# Reading an Interface: A Minibinder on a SnoaL-like Domain

The surface covered here is a mixed one. A greasy stretch of helix runs into an arginine and a tyrosine, with a second helix on one side and loops and a strand bearing aromatic residues on the other. It belongs to a SnoaL-like domain-containing protein from Gammaproteobacteria, and the binder is a 67-residue minibinder. Structures and effects alike are computed, not measured: each effect reported below rests on how a structure prediction model scores the interface.

Target sequence: MDIEFAKNFSEEWIAAWNCHDIEQIISHYAAELEFTSPLIVARYADPDGTIYSREKLREYFLIGLTNNPALVFKLKQLLLGVNSLTLYYQNARGGETAECFEFNQNNKVIRSVSCYSF

Starting binder sequence: MNIYEIFAKFSPETKAELTEEFNALSVYQMIEFQRLLDELVERAGGENLTPYDGEALRLIREVAASQ

Computed backbone of the complex, before any changes:
């Protein structure tokens, strides 16, 4: 993983969420991807918990932004992997989220997994 | 239909309270409340859930207190 890309991605992704800028948020993602989160299970009553397209992901992210206008994330750590990274951050509910991202050759997210403190 | 669209079927005051209280739950509590709310919606059988404002608020508060 290129360290300068990872640092820029982490700053841009966190800033986009904290600005509530859905277009900047979704610009990081490939048109087809796999995004898995227990929050999808809770919000959609969908036990698969996975979204497979950028357009459905945009709709899902808008649910969070629209229904939590005070949403603010605080980055705690950036962790690097093989063609991947994890952002560990304080989420909007006062807990922690570890969010793993895998990228394609064009530096777009093709897989993401969200894990939450309980 | 996402859970916030279900909240919109209650009175405006209940919608606002459910939204705030749901967003404060842990993810486990959110999943638990979602199941209970789905059961309530099934029993109600309609699009207007305002007769069930009190039950929905009681359920979310019981879930919030359970851990």
């Amino acid at each position: 993983m290129d360290i300068e890309f990872a640092k820029n991605f982490s700053e841009e992704w966190i800033a986009a969420w904290n600005c509530h800028d859905i277009e900047q948020i979704i610009s990081h993602y490939a048109a087809e991807l796999e995004f898995t989160s227990p929050l999808i299970v809770a919000r959609y009553a969908d036990p698969d918990g996975t979204i497979y397209s950028r357009e459905k992901l945009r709709e899902y992210f808008l649910i969070g932004l629209t229904n939590n206008p005070a949403l603010v994330f605080k980055l705690k750590q950036l962790l690097l992997g093989v063609n991947s990274l994890t952002l560990y951050y304080q989420n909007a509910r006062g807990g922690e989220t570890a969010e793993c991202f895998e990228f394609n050759q064009n530096n777009k997210v093709i897989r993401s997994v969200s894990c939450y403190s309980f | 239909m996402n859970i916030y669209e279900i909240f919109a079927k209650f009175s405006p005051e209940t919608k606002a309270e459910l939204t705030e209280e749901f967003n404060a739950l842990s993810v486990y509590q959110m999943i638990e409340f979602q199941r209970l709310l789905d059961e309530l919606v099934e029993r109600a059988g309609g699009e207007n859930l305002t007769p069930y404002d009190g039950e929905a608020l009681r359920l979310i508060r019981e879930v919030a207190a359970s851990q």

On the target, Pro38, Leu39, Val41 and Ala42 form the greasy stretch, followed by Arg43 and Tyr44. Ile63 and Asn67 lie on the second helix, Arg93 and Phe118 in loops, and Tyr116 on a strand.

The binder meets this surface with its N-terminal segment and three helices. Its Asn2 lies against the target's Tyr44 and Ile63, and its Ile3 pairs backbone to backbone with Arg43. Binder Asn23 hydrogen-bonds to the backbone of target Asn67, while the backbone of binder Leu25 hydrogen-bonds to target Arg93. Helix 3 of the binder covers the greasy stretch.

Each mutant is built from the incumbent, the best design so far, and replaces it only if predicted affinity increases.

## 1. Threonine 19 to valine

The first mutation is threonine 19 to valine, on helix 2 of the binder. Thr19 only grazes the target's Asn67.

Predicted affinity is essentially unchanged, and the starting design remains the incumbent. Val19 makes the same light contact with Asn67. The two side chains are similar in size, and so little of either meets the target that the swap probably has little to act on.

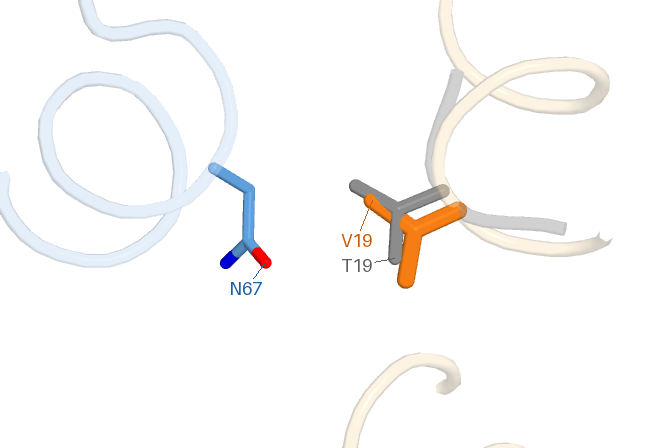
Threonine 19 (gray) to valine (orange) on the binder, beside the target's Asn67 (blue). Throughout, dashed lines are the polar contacts of just the one model drawn; the text follows the consensus of the predictions, so the two can differ.

## 2. Tyrosine 4 to histidine, methionine 30 to phenylalanine, isoleucine 31 to aspartate

This mutant carries three mutations. Binder Tyr4, on helix 1, hydrogen-bonds to the target's Arg43 and lies against Arg43, Ile63 and Asn67. On helix 3, Met30 covers target Leu39, and Ile31 sits against Val41 and Ala42.

Predicted affinity decreases sharply, and the incumbent stays. The model no longer settles on a trustworthy pose, so there are no new contacts to read. Placing a charged aspartate on a greasy surface is a plausible contributor, but the three mutations cannot be separated here.

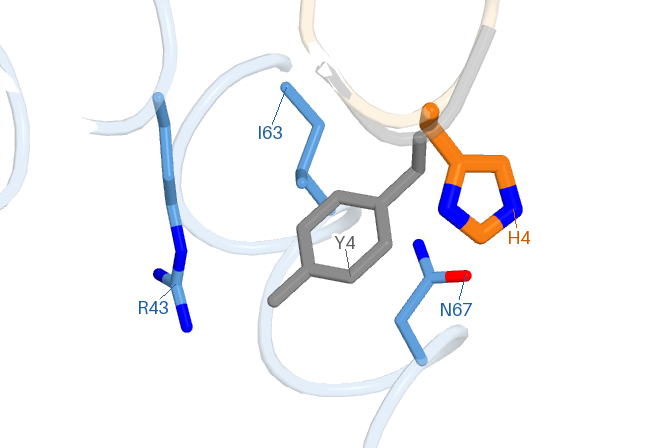
Tyrosine 4 to histidine on the binder, laid onto the earlier design's pose, with the target's Arg43, Ile63 and Asn67.

## 3. Phenylalanine 22 to glycine, leucine 25 to alanine

Two binder residues shrink together. Phe22, on helix 2, lightly touches the target's Ala42 and Arg43. Leu25, in the loop that follows, hydrogen-bonds to target Arg93 through its backbone.

The result is a large decrease in predicted affinity, so the incumbent is kept. Again the model offers no reliable pose. Both mutations remove hydrophobic bulk, which may weaken the binder's own packing as well as the interface; which of them matters more is unknown.

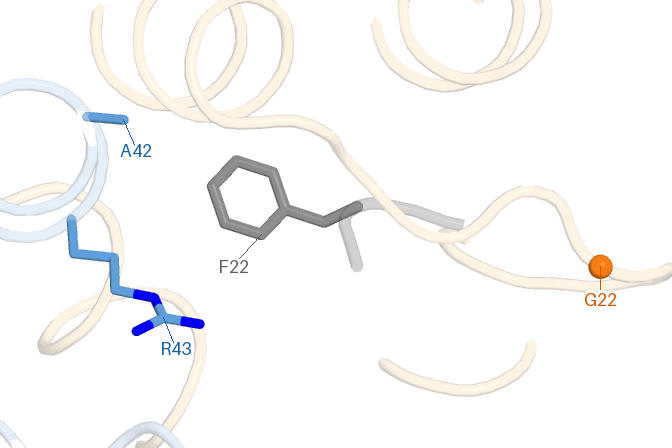
Phenylalanine 22 to glycine on the binder, laid onto the earlier design's pose, with the target's Ala42 and Arg43.

## 4. Asparagine 2 to aspartate, tyrosine 28 to phenylalanine

Asn2, in the binder's N-terminal loop, lies against the target's Tyr44 and Ile63. Tyr28, on helix 3, has no steady contact with the target. The mutant changes both.

Predicted affinity decreases, and the starting design is still the incumbent. Yet the contacts look richer: Asp2 forms a salt bridge with target Arg43 and keeps Tyr44, though it loses Ile63; Phe28 reaches Phe118; and the unchanged Ile31 gains Pro38. These contacts do not explain the decrease.

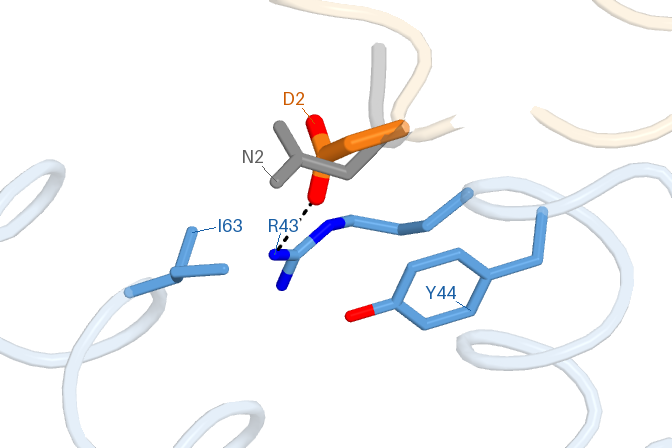
Asparagine 2 to aspartate on the binder, with the target's Arg43, Tyr44 and Ile63.

## 5. Asparagine 2 to aspartate, tyrosine 28 to phenylalanine, methionine 30 to glutamine

The previous pair returns on the starting design, joined by methionine 30 to glutamine. As before, binder Asn2 touches the target's Tyr44 and Ile63, Tyr28 has no steady partner, and Met30 covers Leu39.

This time predicted affinity increases greatly, and the mutant becomes the incumbent. Asp2 now pairs with Arg43, hydrogen-bonds to Tyr44 and still reaches Ile63. Phe28 meets Tyr116 and Phe118, and Ile31 again gains Pro38. Gln30 itself only skims Leu39, Ala42 and Arg93. Comparison with mutant 4 ties the gain to glutamine 30 in this setting, but its own sparse contacts do not show why.

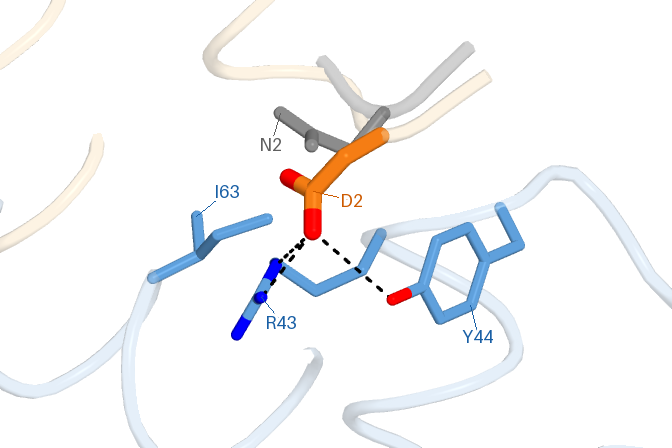
Asparagine 2 to aspartate on the binder, in the mutant that also changes residues 28 and 30, with the target's Arg43, Tyr44 and Ile63.

## 6. Aspartate 2 to asparagine, phenylalanine 22 to tyrosine

One mutation restores the original residue at position 2, where Asp2 holds the target's Arg43 by a salt bridge, hydrogen-bonds to Tyr44 and touches Ile63. The other adds a hydroxyl to Phe22, which has no steady contact of its own.

Predicted affinity falls a long way, and the incumbent is unchanged. Asn2 keeps Tyr44 and Ile63 but loses the salt bridge, while Tyr22 gains a hydrogen bond to the backbone of target Ala42. Losing the charge pair is a likely cost, although the tyrosine may contribute too.

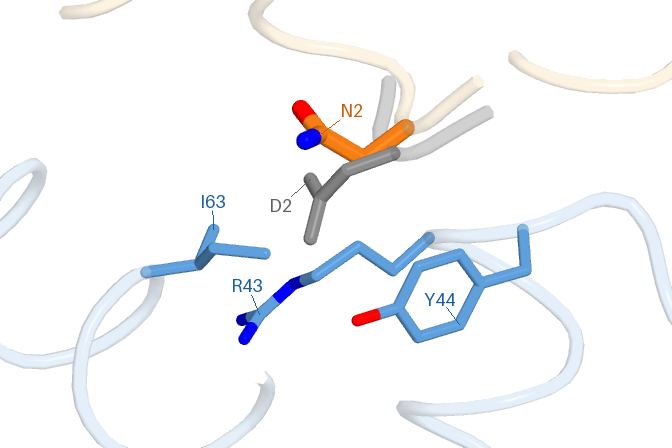
Aspartate 2 to asparagine on the binder, with the target's Arg43, Tyr44 and Ile63.

## 7. Isoleucine 3 to leucine, tyrosine 4 to phenylalanine, glutamine 30 to histidine

On the binder's helix 1, Ile3 pairs with the backbone of the target's Arg43 and lies against its side, while Tyr4 touches Arg43, Ile63 and Asn67. Gln30 skims Leu39, Ala42 and Arg93. All three residues change.

Predicted affinity drops steeply, leaving the incumbent in place. With no dependable pose, the cause stays open. The first two mutations look conservative, so the contacts of the incumbent alone would not foretell so large an effect.

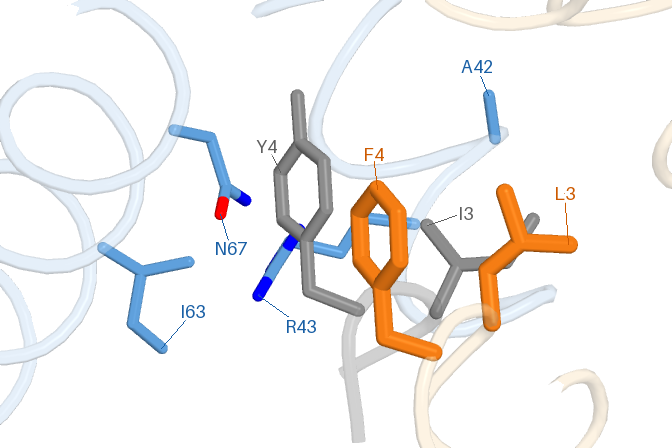
Isoleucine 3 to leucine and tyrosine 4 to phenylalanine on the binder, with the target's Ala42, Arg43, Ile63 and Asn67.

## 8. Glutamine 34 to arginine

A single mutation falls near the end of the greasy stretch. Gln34, on the binder's helix 3, sits against the target's Ala42 and Ala45.

Predicted affinity increases, and arginine 34 is carried forward in a new incumbent. The side chain keeps both alanines, adds Tyr44 and hydrogen-bonds to the backbone of target Arg43. Asp2 loses Ile63 in exchange. Arginine's longer, hydrogen-bonding side chain probably accounts for the added contacts.

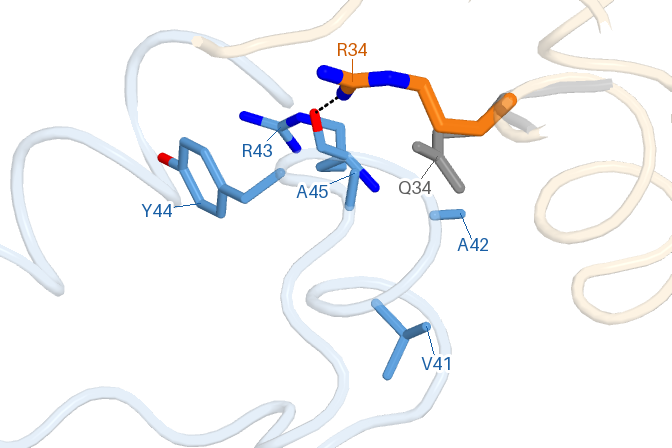
Glutamine 34 to arginine on the binder, with the target's Val41, Ala42, Arg43, Tyr44 and Ala45.

## 9. Isoleucine 31 to aspartate

Ile31 sits in the middle of the binder's helix 3, against the target's Pro38, Val41 and Ala42. Here aspartate replaces it alone.

Predicted affinity decreases, and the incumbent holds. Asp31 merely brushes Val41 and Ala42 and loses Pro38. Elsewhere, Phe28 loses Tyr116, while Thr19 gains a firmer contact with Asn67 and Arg34 a hydrogen bond to the backbone of Ala42. A short, charged side chain is likely a poor match for this hydrophobic patch.

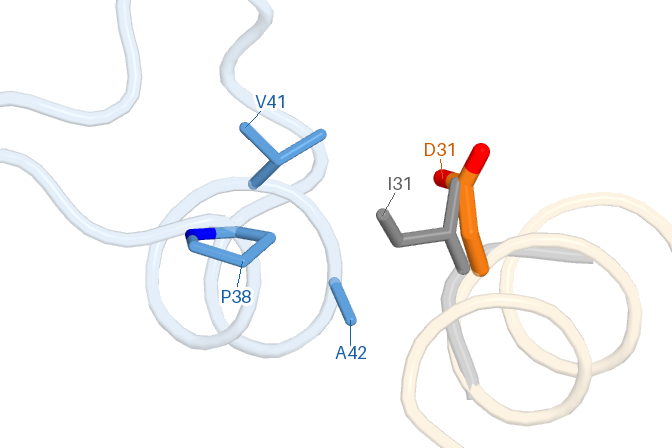
Isoleucine 31 to aspartate on the binder, with the target's Pro38, Val41 and Ala42.

## 10. Aspartate 2 to asparagine

The reversion at position 2 is now tested by itself. In the incumbent, Asp2 forms a salt bridge with the target's Arg43 and a hydrogen bond to Tyr44, touching both.

Predicted affinity decreases greatly, so aspartate 2 is retained. Asn2 contacts Tyr44 and Ile63 only. Other contacts go as well: Tyr4 with Arg43, the backbone of Leu25 with Arg93, and Arg34 with Tyr44. Asparagine is nearly the same size but neutral, so the missing negative charge opposite Arg43 is the probable cause.

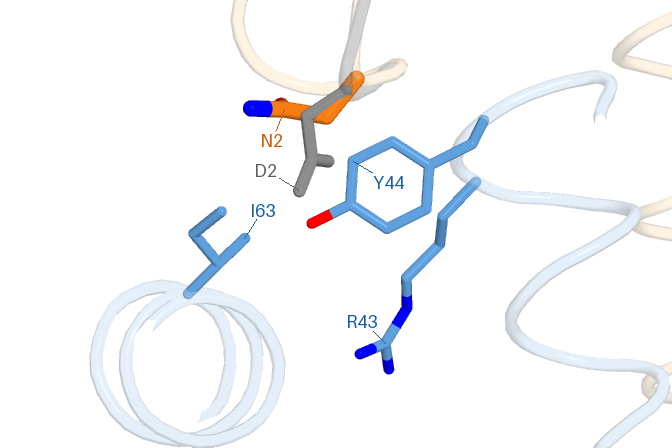
Aspartate 2 to asparagine on the binder as a single mutation, with the target's Arg43, Tyr44 and Ile63.

## 11. Threonine 19 to tyrosine, valine 27 to tyrosine

Both mutations bring in a large aromatic ring. Binder Thr19 grazes the target's Asn67; Val27, at the start of helix 3, nestles against Pro38, Leu39 and Tyr116.

The mutant shows a large decrease in predicted affinity and is set aside. Its pose is too uncertain to interpret. Tyrosine is much bulkier than either original residue, so crowding is a reasonable suspicion, at one site or both.

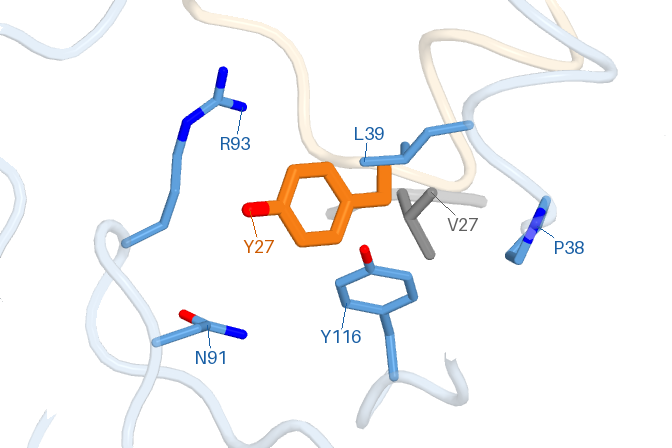
Valine 27 to tyrosine on the binder, with the target's Pro38, Leu39, Asn91, Arg93 and Tyr116.

## 12. Isoleucine 31 to lysine, aspartate 38 to glutamate

Position 31 changes again, this time to lysine, from an isoleucine that covers the target's Pro38, Val41 and Ala42. Farther along the binder's helix 3, Asp38 grazes Ala45 and becomes glutamate.

Predicted affinity decreases, and the incumbent survives. Lys31 keeps Val41 and Ala42 but gives up Pro38, while Glu38 rests more fully on Ala45. A charge at position 31 again seems ill-suited to greasy surroundings, though the paired mutation leaves some doubt.

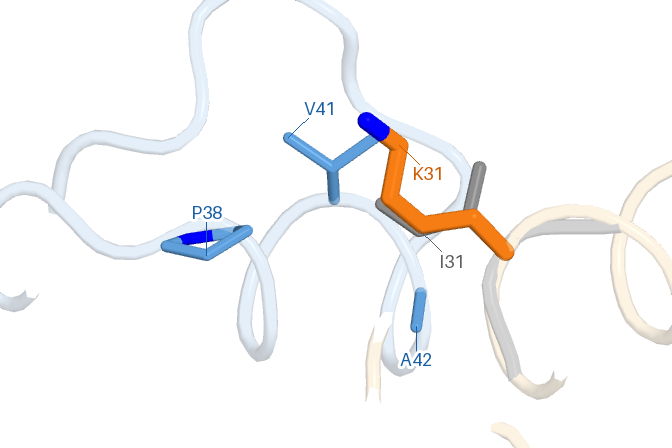
Isoleucine 31 to lysine on the binder, with the target's Pro38, Val41 and Ala42.

## 13. Isoleucine 3 to glutamine, threonine 19 to glutamine, phenylalanine 28 to leucine

Three separate parts of the binder change. Ile3 pairs with the backbone of the target's Arg43 and lies against that residue, Thr19 grazes Asn67, and Phe28 sits against Tyr116 and Phe118.

Predicted affinity decreases by a large margin, and the incumbent is retained. The model finds no pose worth trusting. Exchanging greasy isoleucine for polar glutamine and removing an aromatic ring could each hurt, but their shares cannot be divided.

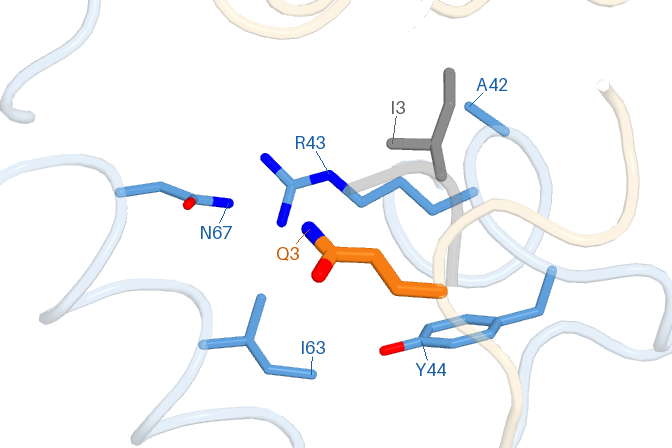
Isoleucine 3 to glutamine on the binder, with the target's Ala42, Arg43, Tyr44, Ile63 and Asn67.

## 14. Aspartate 2 to glutamate, arginine 34 to tyrosine

Asp2 binds the target's Arg43 by a salt bridge and Tyr44 by a hydrogen bond. Arg34 touches Ala42, Tyr44 and Ala45 and hydrogen-bonds to the backbone of Arg43. The mutant lengthens the first and replaces the second with an aromatic residue.

A large decrease in predicted affinity follows, and neither mutation is kept. Glu2 preserves the salt bridge and regains Ile63 but loses the hydrogen bond to Tyr44. Tyr34 touches Arg43, Tyr44 and Ala45 without the backbone hydrogen bond. The two lost hydrogen bonds may both matter.

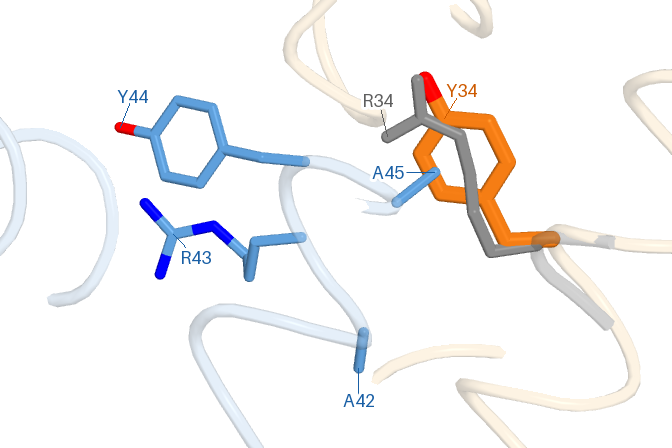
Arginine 34 to tyrosine on the binder, with the target's Ala42, Arg43, Tyr44 and Ala45.

## 15. Arginine 34 to tryptophan

Only position 34 changes here. Its arginine lies against the target's Ala42, Tyr44 and Ala45 and hydrogen-bonds to the backbone of Arg43.

Predicted affinity decreases greatly, so arginine 34 stays in the incumbent. Trp34 touches the same three residues, and Asp2 even regains Ile63, but the hydrogen bond to Arg43's backbone is gone. Since the packing partners persist, the lost polar contact is the likeliest reason.

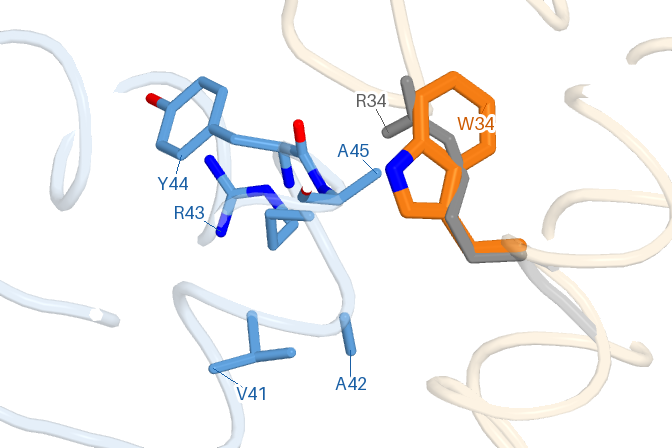
Arginine 34 to tryptophan on the binder, with the target's Val41, Ala42, Arg43, Tyr44 and Ala45.

## 16. Aspartate 2 to glutamate, phenylalanine 28 to leucine, arginine 34 to isoleucine

Three contact residues change at once: Asp2, paired with the target's Arg43 and hydrogen-bonded to Tyr44; Phe28, against Tyr116 and Phe118; and Arg34, with its hydrogen bond to the backbone of Arg43 and its contacts to Ala42, Tyr44 and Ala45.

Predicted affinity again decreases sharply, and the incumbent remains. No credible pose emerges. Isoleucine cannot replace arginine's side-chain hydrogen bond, which may be part of the loss, but the mutant does not isolate it.

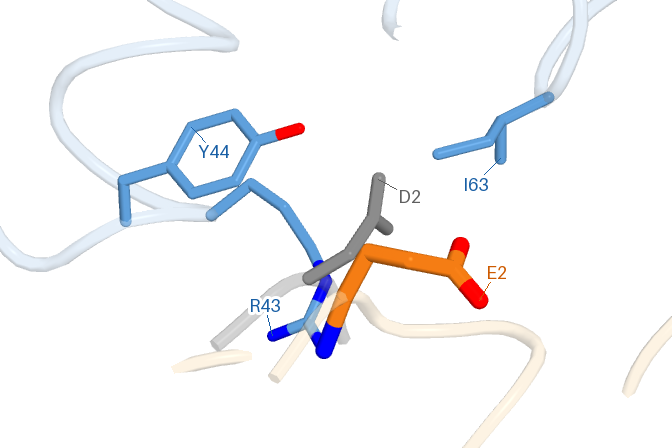
Aspartate 2 to glutamate on the binder, with the target's Arg43, Tyr44 and Ile63.

## 17. Methionine 1 to valine, glutamine 30 to phenylalanine

Met1, at the binder's N-terminus, lightly touches the target's Arg43 and Tyr44. Gln30, on helix 3, skims Leu39, Ala42 and Arg93. Both mutate.

Predicted affinity increases, and the mutant becomes the incumbent. Val1 touches the target as lightly as Met1 did. Phe30 now rests on Pro38, Leu39, Ala42, Arg93 and Tyr116, and Phe22 gains Leu39, Ala42 and a backbone hydrogen bond to Arg93. Some contacts go: Asp2 keeps its salt bridge but loses its hydrogen bond to Tyr44, and Val27 loses Leu39. The large aromatic surface of Phe30 is the likely benefit, although valine 1 came with it.

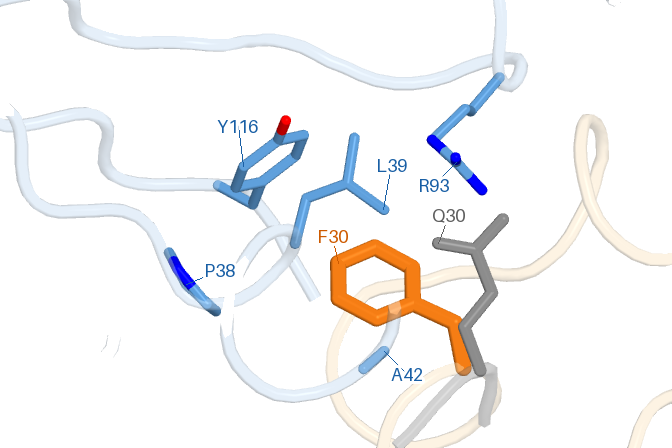
Glutamine 30 to phenylalanine on the binder, with the target's Pro38, Leu39, Ala42, Arg93 and Tyr116.

## What this target wants from a binder

The last mutant is the best design overall, with a large increase in predicted affinity over the start. It carries valine 1, aspartate 2, phenylalanine 28, phenylalanine 30 and arginine 34.

Final binder sequence: VDIYEIFAKFSPETKAELTEEFNALSVFQFIEFRRLLDELVERAGGENLTPYDGEALRLIREVAASQ

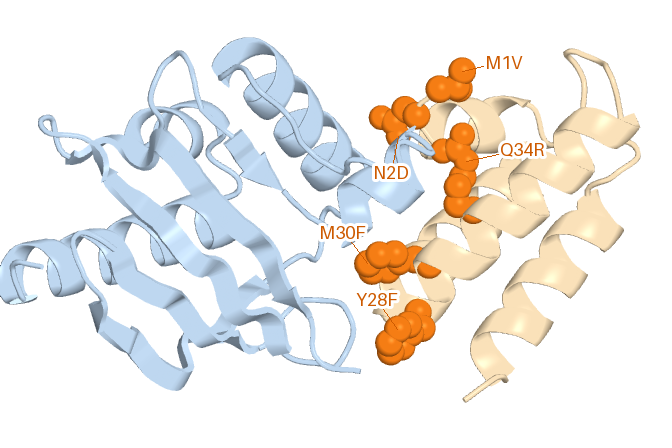
The whole final complex, target pale blue and binder pale orange, with the side chains that differ from the start as orange spheres.

The predictions favor a negative charge at binder position 2, facing the target's Arg43. Reverting aspartate to asparagine alone costs much predicted affinity; glutamate was tried only alongside other mutations, so its own effect is unknown. At position 34 they favor arginine, which hydrogen-bonds to the target's backbone near Ala42 and Arg43. Tryptophan alone fares far worse there despite similar packing, so contact area is not enough.

Against the greasy stretch from Pro38 to Ala42, position 31 should stay hydrophobic. Aspartate alone lowers predicted affinity, and lysine does so in company. Position 30 depends on its setting: glutamine helps beside aspartate 2 and phenylalanine 28, and phenylalanine then does better still, arriving with valine 1. Yet phenylalanine 30 also appeared in the failed triple of mutant 2, so it is no guarantee.

Other lessons are more tentative, because the mutations came in groups. Isoleucine 3, tyrosine 4, phenylalanine 22, leucine 25, valine 27 and phenylalanine 28 are best left alone, since every mutant that altered them in the later incumbents or cut them down scored far worse. Position 19 tolerates valine, but tyrosine and glutamine were tried only in failing groups. Overall, the predictions favor matching charge to Arg43, keeping grease on grease, and avoiding several simultaneous changes among contact residues.